# Mutating an antibody Fv against Csm2

The target is the CRISPR system Cms protein Csm2 from Negativicutes, or possibly one domain of it.

Target sequence: MMLEENKIVDRAQQVMGNLSRKGQMVTTSQIRKFLTAVNTVTEKVNAYKLEKTDEYDTLPVELQAQIKYLKVKLAYQIGRNRSKWGNPVEDFEKEAGLISLIDGIKSSTKEYEKFAHYIEALVAFHKFYGGKD

Starting Fv, numbered sequentially along each chain: VH: DVQLQESGPSLVKPSQTLSLTCSVTGDSIKNLLLSWIRKFPGNRLEYMGYVNKDGNTAYNPSLKSRISITRDTSKNQYYLDLNSVTTEDTATYYCANNDDGYWGQGTLVTVSA VL: DIVLTQSPATLSVTPGNSVSLSCRASQSIWNNLHWYQQKSHESPRLLIKYATYRESGIPSRFSGSGSGTDFTLSINSVETEDFGMYFCQQDNFQSFTFGGGTKLEIK

All structures and effects on binding here are computed predictions, not measurements.

## Mutant 1

Problem. Light Asp91, in CDR-L3, forms a salt bridge with target Lys22 and a backbone hydrogen bond with target Arg21. Could light Asp91Ser weaken the interaction?

Solution. Unlikely; predicted binding stays similar, and Asp91 is retained. Serine only grazes target Asn18 and Lys22, and heavy Asp99 loses its hydrogen bond to target Gln24. The salt bridge therefore seems dispensable.

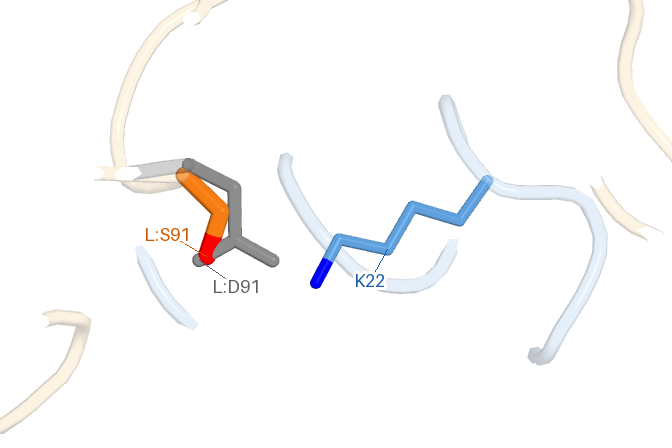
Light Asp91Ser beside target Lys22, with the old side chain gray, the new one orange and target residues blue. Here and below, any dashes link polar atoms that lie close in one sampled model; the text counts only contacts that most of the models share.

## Mutant 2

Problem. Light Asn32 (CDR-L1) hydrogen-bonds to target Glu95. Light Tyr53 (CDR-L2) brushes target Glu93 and Lys94, and light Phe93 (CDR-L3) skims target Gln14, Asn18 and Arg21. Does light Asn32Ile/Tyr53Phe/Phe93Met make a weaker binder?

Solution. Yes, it is predicted to be weaker, and the running best stands. Met93 rests on target Gln14 and makes backbone hydrogen bonds with target Asn18 and Arg21. However, Phe53 has no lasting contact, and nonpolar Ile32 drops the bond to Glu95. That loss may contribute, though no mutation is tested alone.

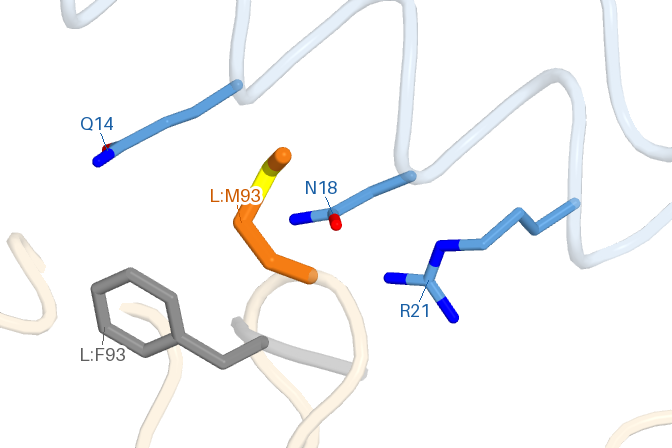
Light Phe93Met with target Gln14, Asn18 and Arg21.

## Mutant 3

Problem. Heavy Asn31, in CDR-H1, lies against target Trp85. Is heavy Asn31Tyr likely to strengthen binding?

Solution. Yes, predicted binding improves, and this becomes the running best. Tyrosine meets the same tryptophan, and its ring probably offers the indole a broader surface than a small amide does.

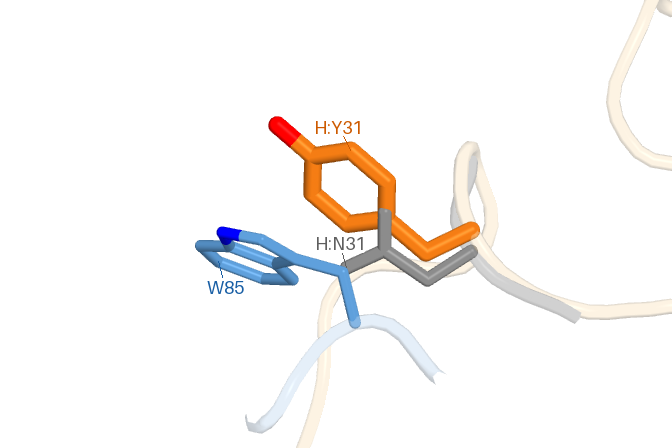
Heavy Asn31Tyr with target Trp85.

## Mutant 4

Problem. In CDR-L3 of the running best, light Phe93 contacts target Gln14, and light Gln94 contacts target Arg21. How would light Phe93Ser/Gln94Glu change engagement with the target?

Solution. It strengthens modelled engagement, and both mutations carry forward. Ser93 only brushes target Asn18 and Arg21, while Glu94 stays against Arg21. A negative charge may suit that arginine, although no salt bridge appears, and removing the bulky phenylalanine could also matter.

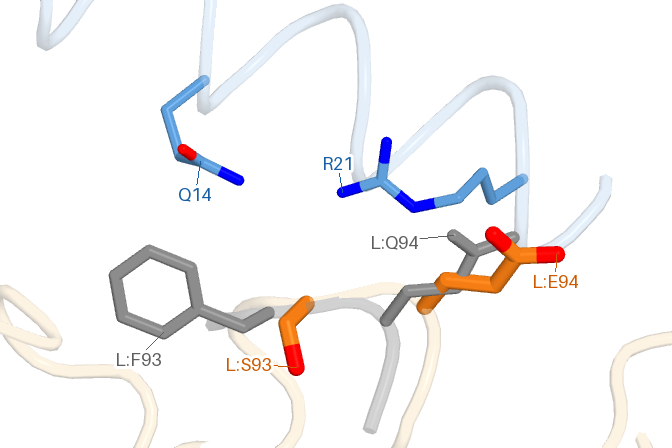
Light Phe93Ser/Gln94Glu with target Gln14 and Arg21.

## Mutant 5

Problem. Heavy Asn52 (CDR-H2) hydrogen-bonds to the target's Arg21 backbone and touches its Lys22. Light Asp91 pairs with that lysine, and light Tyr53 leans on target Lys94. Could heavy Asn52Arg with light Tyr53Val/Asp91Tyr weaken the interaction?

Solution. Yes, it is predicted to weaken greatly, so none is kept. The complex is too uncertain for new contacts to be read. Added bulk and positive charge near Arg21 and Lys22 are plausible causes.

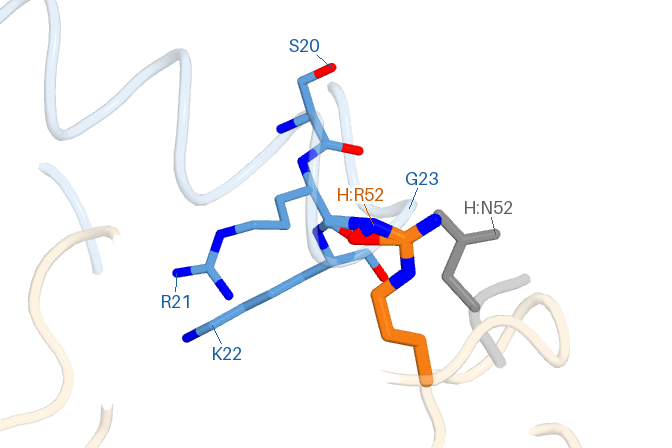
Heavy Asn52Arg with target Ser20, Arg21, Lys22 and Gly23.

## Mutant 6

Problem. Light Glu94 sits against target Arg21. Does light Glu94Tyr make this Fv a weaker binder?

Solution. Yes, a weaker one by prediction, so Glu94 stays. Tyrosine makes only glancing contact with Arg21. This suggests that a flexible, acidic side chain suits the spot better than a large neutral ring.

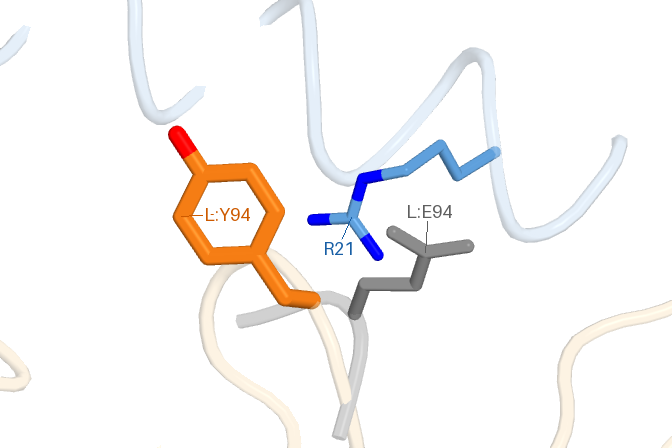
Light Glu94Tyr with target Arg21.

## Mutant 7

Problem. In the running best, heavy Tyr31 both rests on target Trp85 and hydrogen-bonds to it. Is heavy Tyr31Phe likely to strengthen binding?

Solution. No, the computed effect is about neutral, and Tyr31 remains. Phenylalanine keeps the packing without the hydrogen bond, so the earlier gain over asparagine probably comes from the ring.

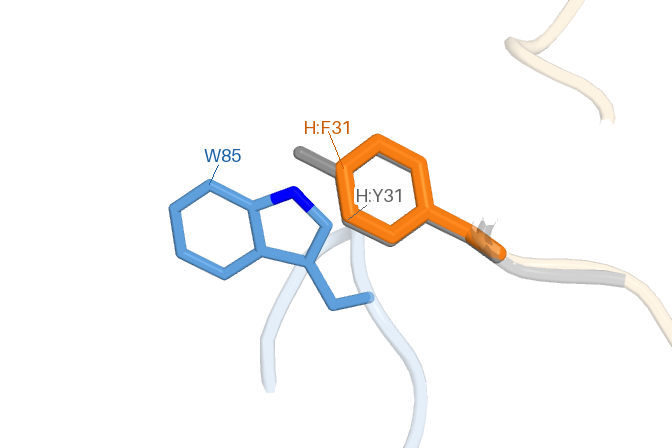
Heavy Tyr31Phe with target Trp85.

## Mutant 8

Problem. Heavy Lys53 (CDR-H2) touches target Gln24, and light Tyr53 touches target Lys94. Light Asn92 (CDR-L3) hydrogen-bonds with target Gln14 and Asn18. How would heavy Lys53His with light Tyr53Arg/Asn92Asp change engagement?

Solution. It sharply weakens predicted engagement and is set aside. The Fv shifts on the target: His53 meets target Gly23, and Arg53 forms salt bridges with target Glu90 and Asp91. Light Asp92 pairs with target Arg11 but lies near the like-charged target Glu95. Meanwhile heavy Tyr31 loses its packing against target Trp85, as does heavy Asn52 against target Lys22. Repulsion and lost packing may outweigh the new salt bridges.

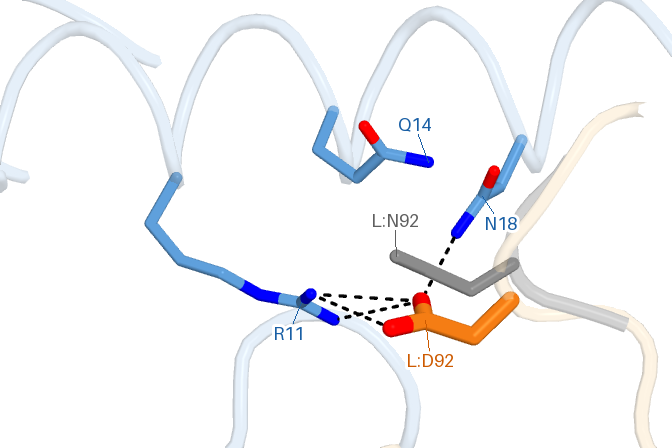
Light Asn92Asp with target Arg11, Gln14 and Asn18.

## Mutant 9

Problem. Heavy Asp27 (CDR-H1) grazes target Lys84, light Trp30 (CDR-L1) lies across target Lys7 and Arg11, and light Tyr53 contacts target Lys94. Could heavy Asp27Tyr with light Trp30Gln/Tyr53Trp weaken the interaction?

Solution. Yes, it is expected to, and the running best is unchanged. Tyr27 gains packing with target Lys84 and Trp85, and Trp53 stays on Lys94. Gln30 rests on target Gln14 instead of Lys7 and Arg11, and light Asn31 loses contacts with target Met1 and Arg11. An indole suits long, positively charged side chains, so losing Trp30 is a possible cause.

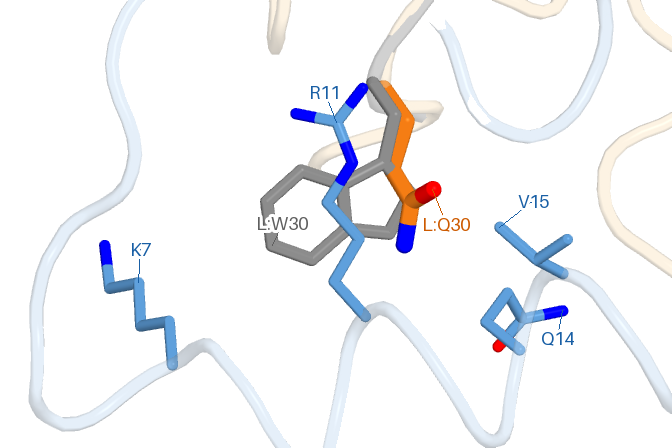
Light Trp30Gln with target Lys7, Arg11, Gln14 and Val15.

## Mutant 10

Problem. Heavy Leu33 (CDR-H1) and light Phe96 (CDR-L3) both press against target Lys22. Does heavy Leu33Tyr with light Phe96Asp give a weaker binder?

Solution. Yes, modelled binding is weaker, and neither is kept. Tyr33 still touches Lys22, but Asp96 finds no stable partner on the target despite its complementary charge. The lysine's hydrocarbon stem may prefer nonpolar neighbours, which either mutation could compromise.

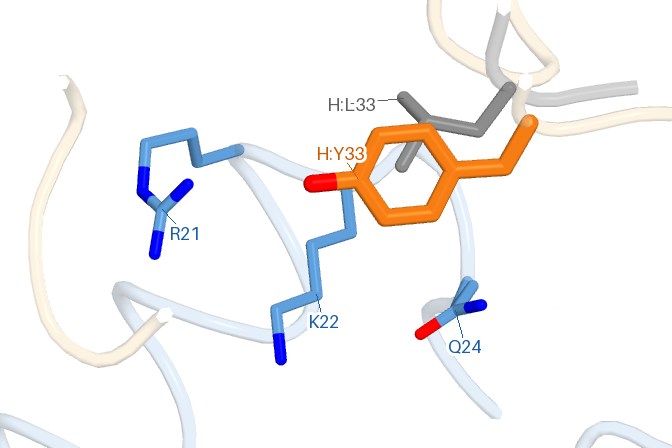
Heavy Leu33Tyr with target Arg21, Lys22 and Gln24.

## Mutant 11

Problem. Light Asn32 hydrogen-bonds to target Glu95. Is light Asn32Tyr likely to strengthen binding?

Solution. No, it is predicted to weaken it, so Asn32 stays. Tyrosine lies against Glu95 and bonds to its backbone, but light Asn92 loses its hydrogen bond to target Asn18. The compact amide probably fits this polar network better, which also agrees with the result for the Ile32-containing mutant.

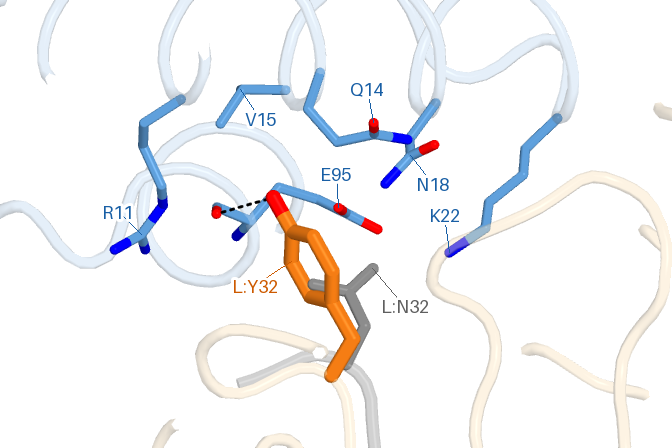
Light Asn32Tyr with target residues including Gln14, Asn18, Lys22 and Glu95.

## Mutant 12

Problem. Heavy Thr57 and Ala58, in CDR-H2, make no lasting target contact, while light Phe96 touches target Lys22. How would heavy Thr57Val/Ala58Tyr with light Phe96Trp change engagement?

Solution. It strengthens computed engagement, and all three join the running best. Tyr58 reaches target Arg21, which heavy Asn52 now also packs against. Trp96 keeps the Lys22 contact, and Val57 stays out of the interface. Light Asn31 loses its bond to target Arg11. More aromatic surface around Arg21 and Lys22 plausibly explains the gain, though the credit cannot be divided.

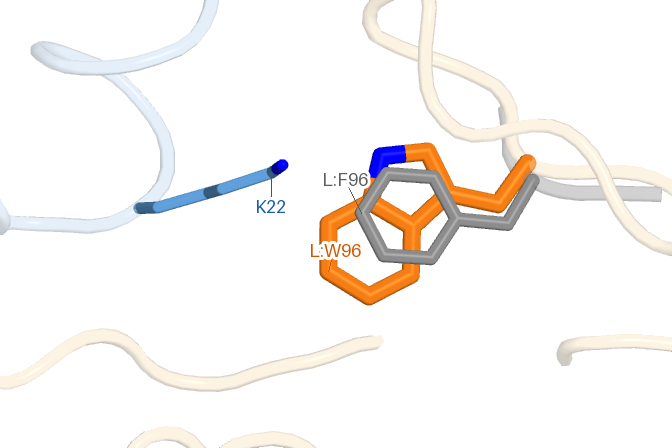
Light Phe96Trp with target Lys22.

## Mutant 13

Problem. Light Tyr50 (CDR-L2) lies on target Lys94 and Glu95, hydrogen-bonding to the latter. Light Asn92 engages target Gln14 and Asn18. Could light Tyr50Arg/Asn92Gly weaken the interaction?

Solution. Yes, the predicted interaction weakens, and both are discarded. Arg50 forms a salt bridge with Glu95 but brings positive charge near target Lys22. Gly92 keeps a backbone hydrogen bond with Gln14, giving up the packing there and the bond to Asn18. Either the repulsion or the missing side chain could be responsible.

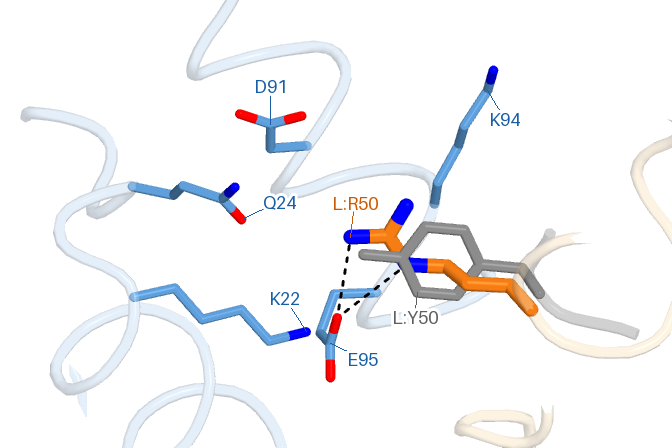
Light Tyr50Arg with target residues including Lys22, Lys94 and Glu95.

## Mutant 14

Problem. Heavy Asn52 nestles against target Arg21, Lys22 and Gly23, bonding to the arginine's backbone. Heavy Tyr58 touches that arginine, and light Asp91 pairs with the lysine. Does heavy Asn52Leu/Tyr58Glu with light Asp91Tyr make a weaker binder?

Solution. Yes, it is predicted to be far weaker, and the running best stands. No reliable binding geometry emerges, so contacts cannot explain the result. Like mutant 5, it replaces heavy Asn52 and introduces light Tyr91, which casts suspicion on both changes without separating them.

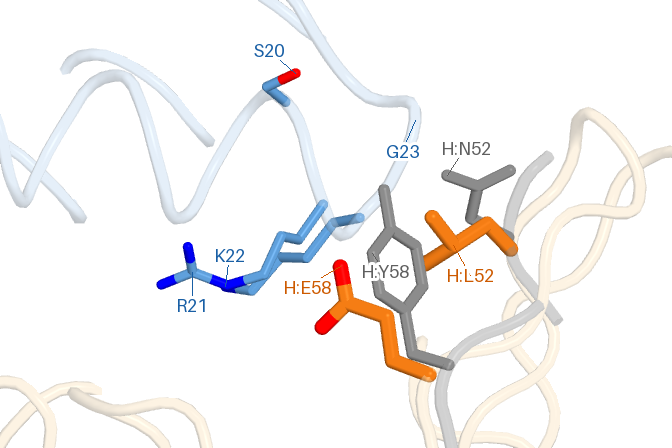
Heavy Asn52Leu/Tyr58Glu with target Ser20, Arg21, Lys22 and Gly23.

## The final design and what the target wants

The overall best is mutant 12, which carries heavy Asn31Tyr/Thr57Val/Ala58Tyr and light Phe93Ser/Gln94Glu/Phe96Trp. It is predicted to bind far better than the starting Fv, with a confidently modelled interface.

Final sequence: VH: DVQLQESGPSLVKPSQTLSLTCSVTGDSIKYLLLSWIRKFPGNRLEYMGYVNKDGNVYYNPSLKSRISITRDTSKNQYYLDLNSVTTEDTATYYCANNDDGYWGQGTLVTVSA VL: DIVLTQSPATLSVTPGNSVSLSCRASQSIWNNLHWYQQKSHESPRLLIKYATYRESGIPSRFSGSGSGTDFTLSINSVETEDFGMYFCQQDNSESWTFGGGTKLEIK

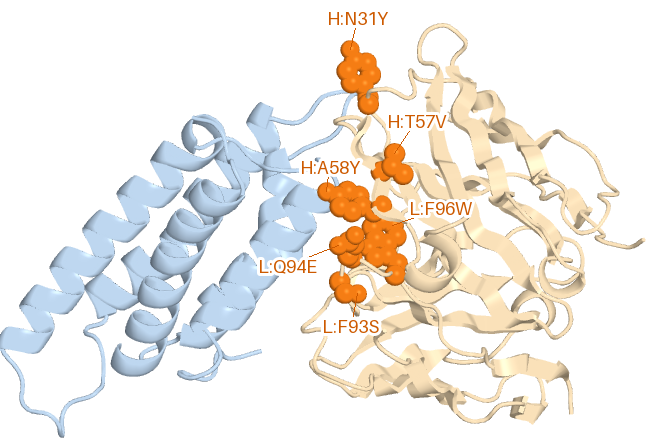
The final complex, with the target pale blue, the binder pale orange and side chains that differ from the start as orange spheres.

The predictions favor an aromatic ring at heavy 31 against target Trp85, with tyrosine and phenylalanine about equal. They also favor surrounding target Arg21 with heavy Asn52, heavy Tyr58 and light Glu94, and flanking target Lys22 with nonpolar heavy Leu33 and light Trp96, though most of that evidence comes from combined mutations. A small side chain, aspartate or serine, suffices at light 91.

Elsewhere, the favored designs keep light Trp30 on target Lys7 and Arg11, and light Tyr50 on target Lys94 and Glu95. Compact amides supply hydrogen bonds, from light Asn32 to target Glu95 and from light Asn92 to target Asn18.

The predictions argue against tyrosine at light 32 or 94 and against replacing heavy Asn52 while enlarging light 91. More tentatively, they disfavor placing like charges beside target Lys22 or Glu95, even when the same mutation gains a salt bridge.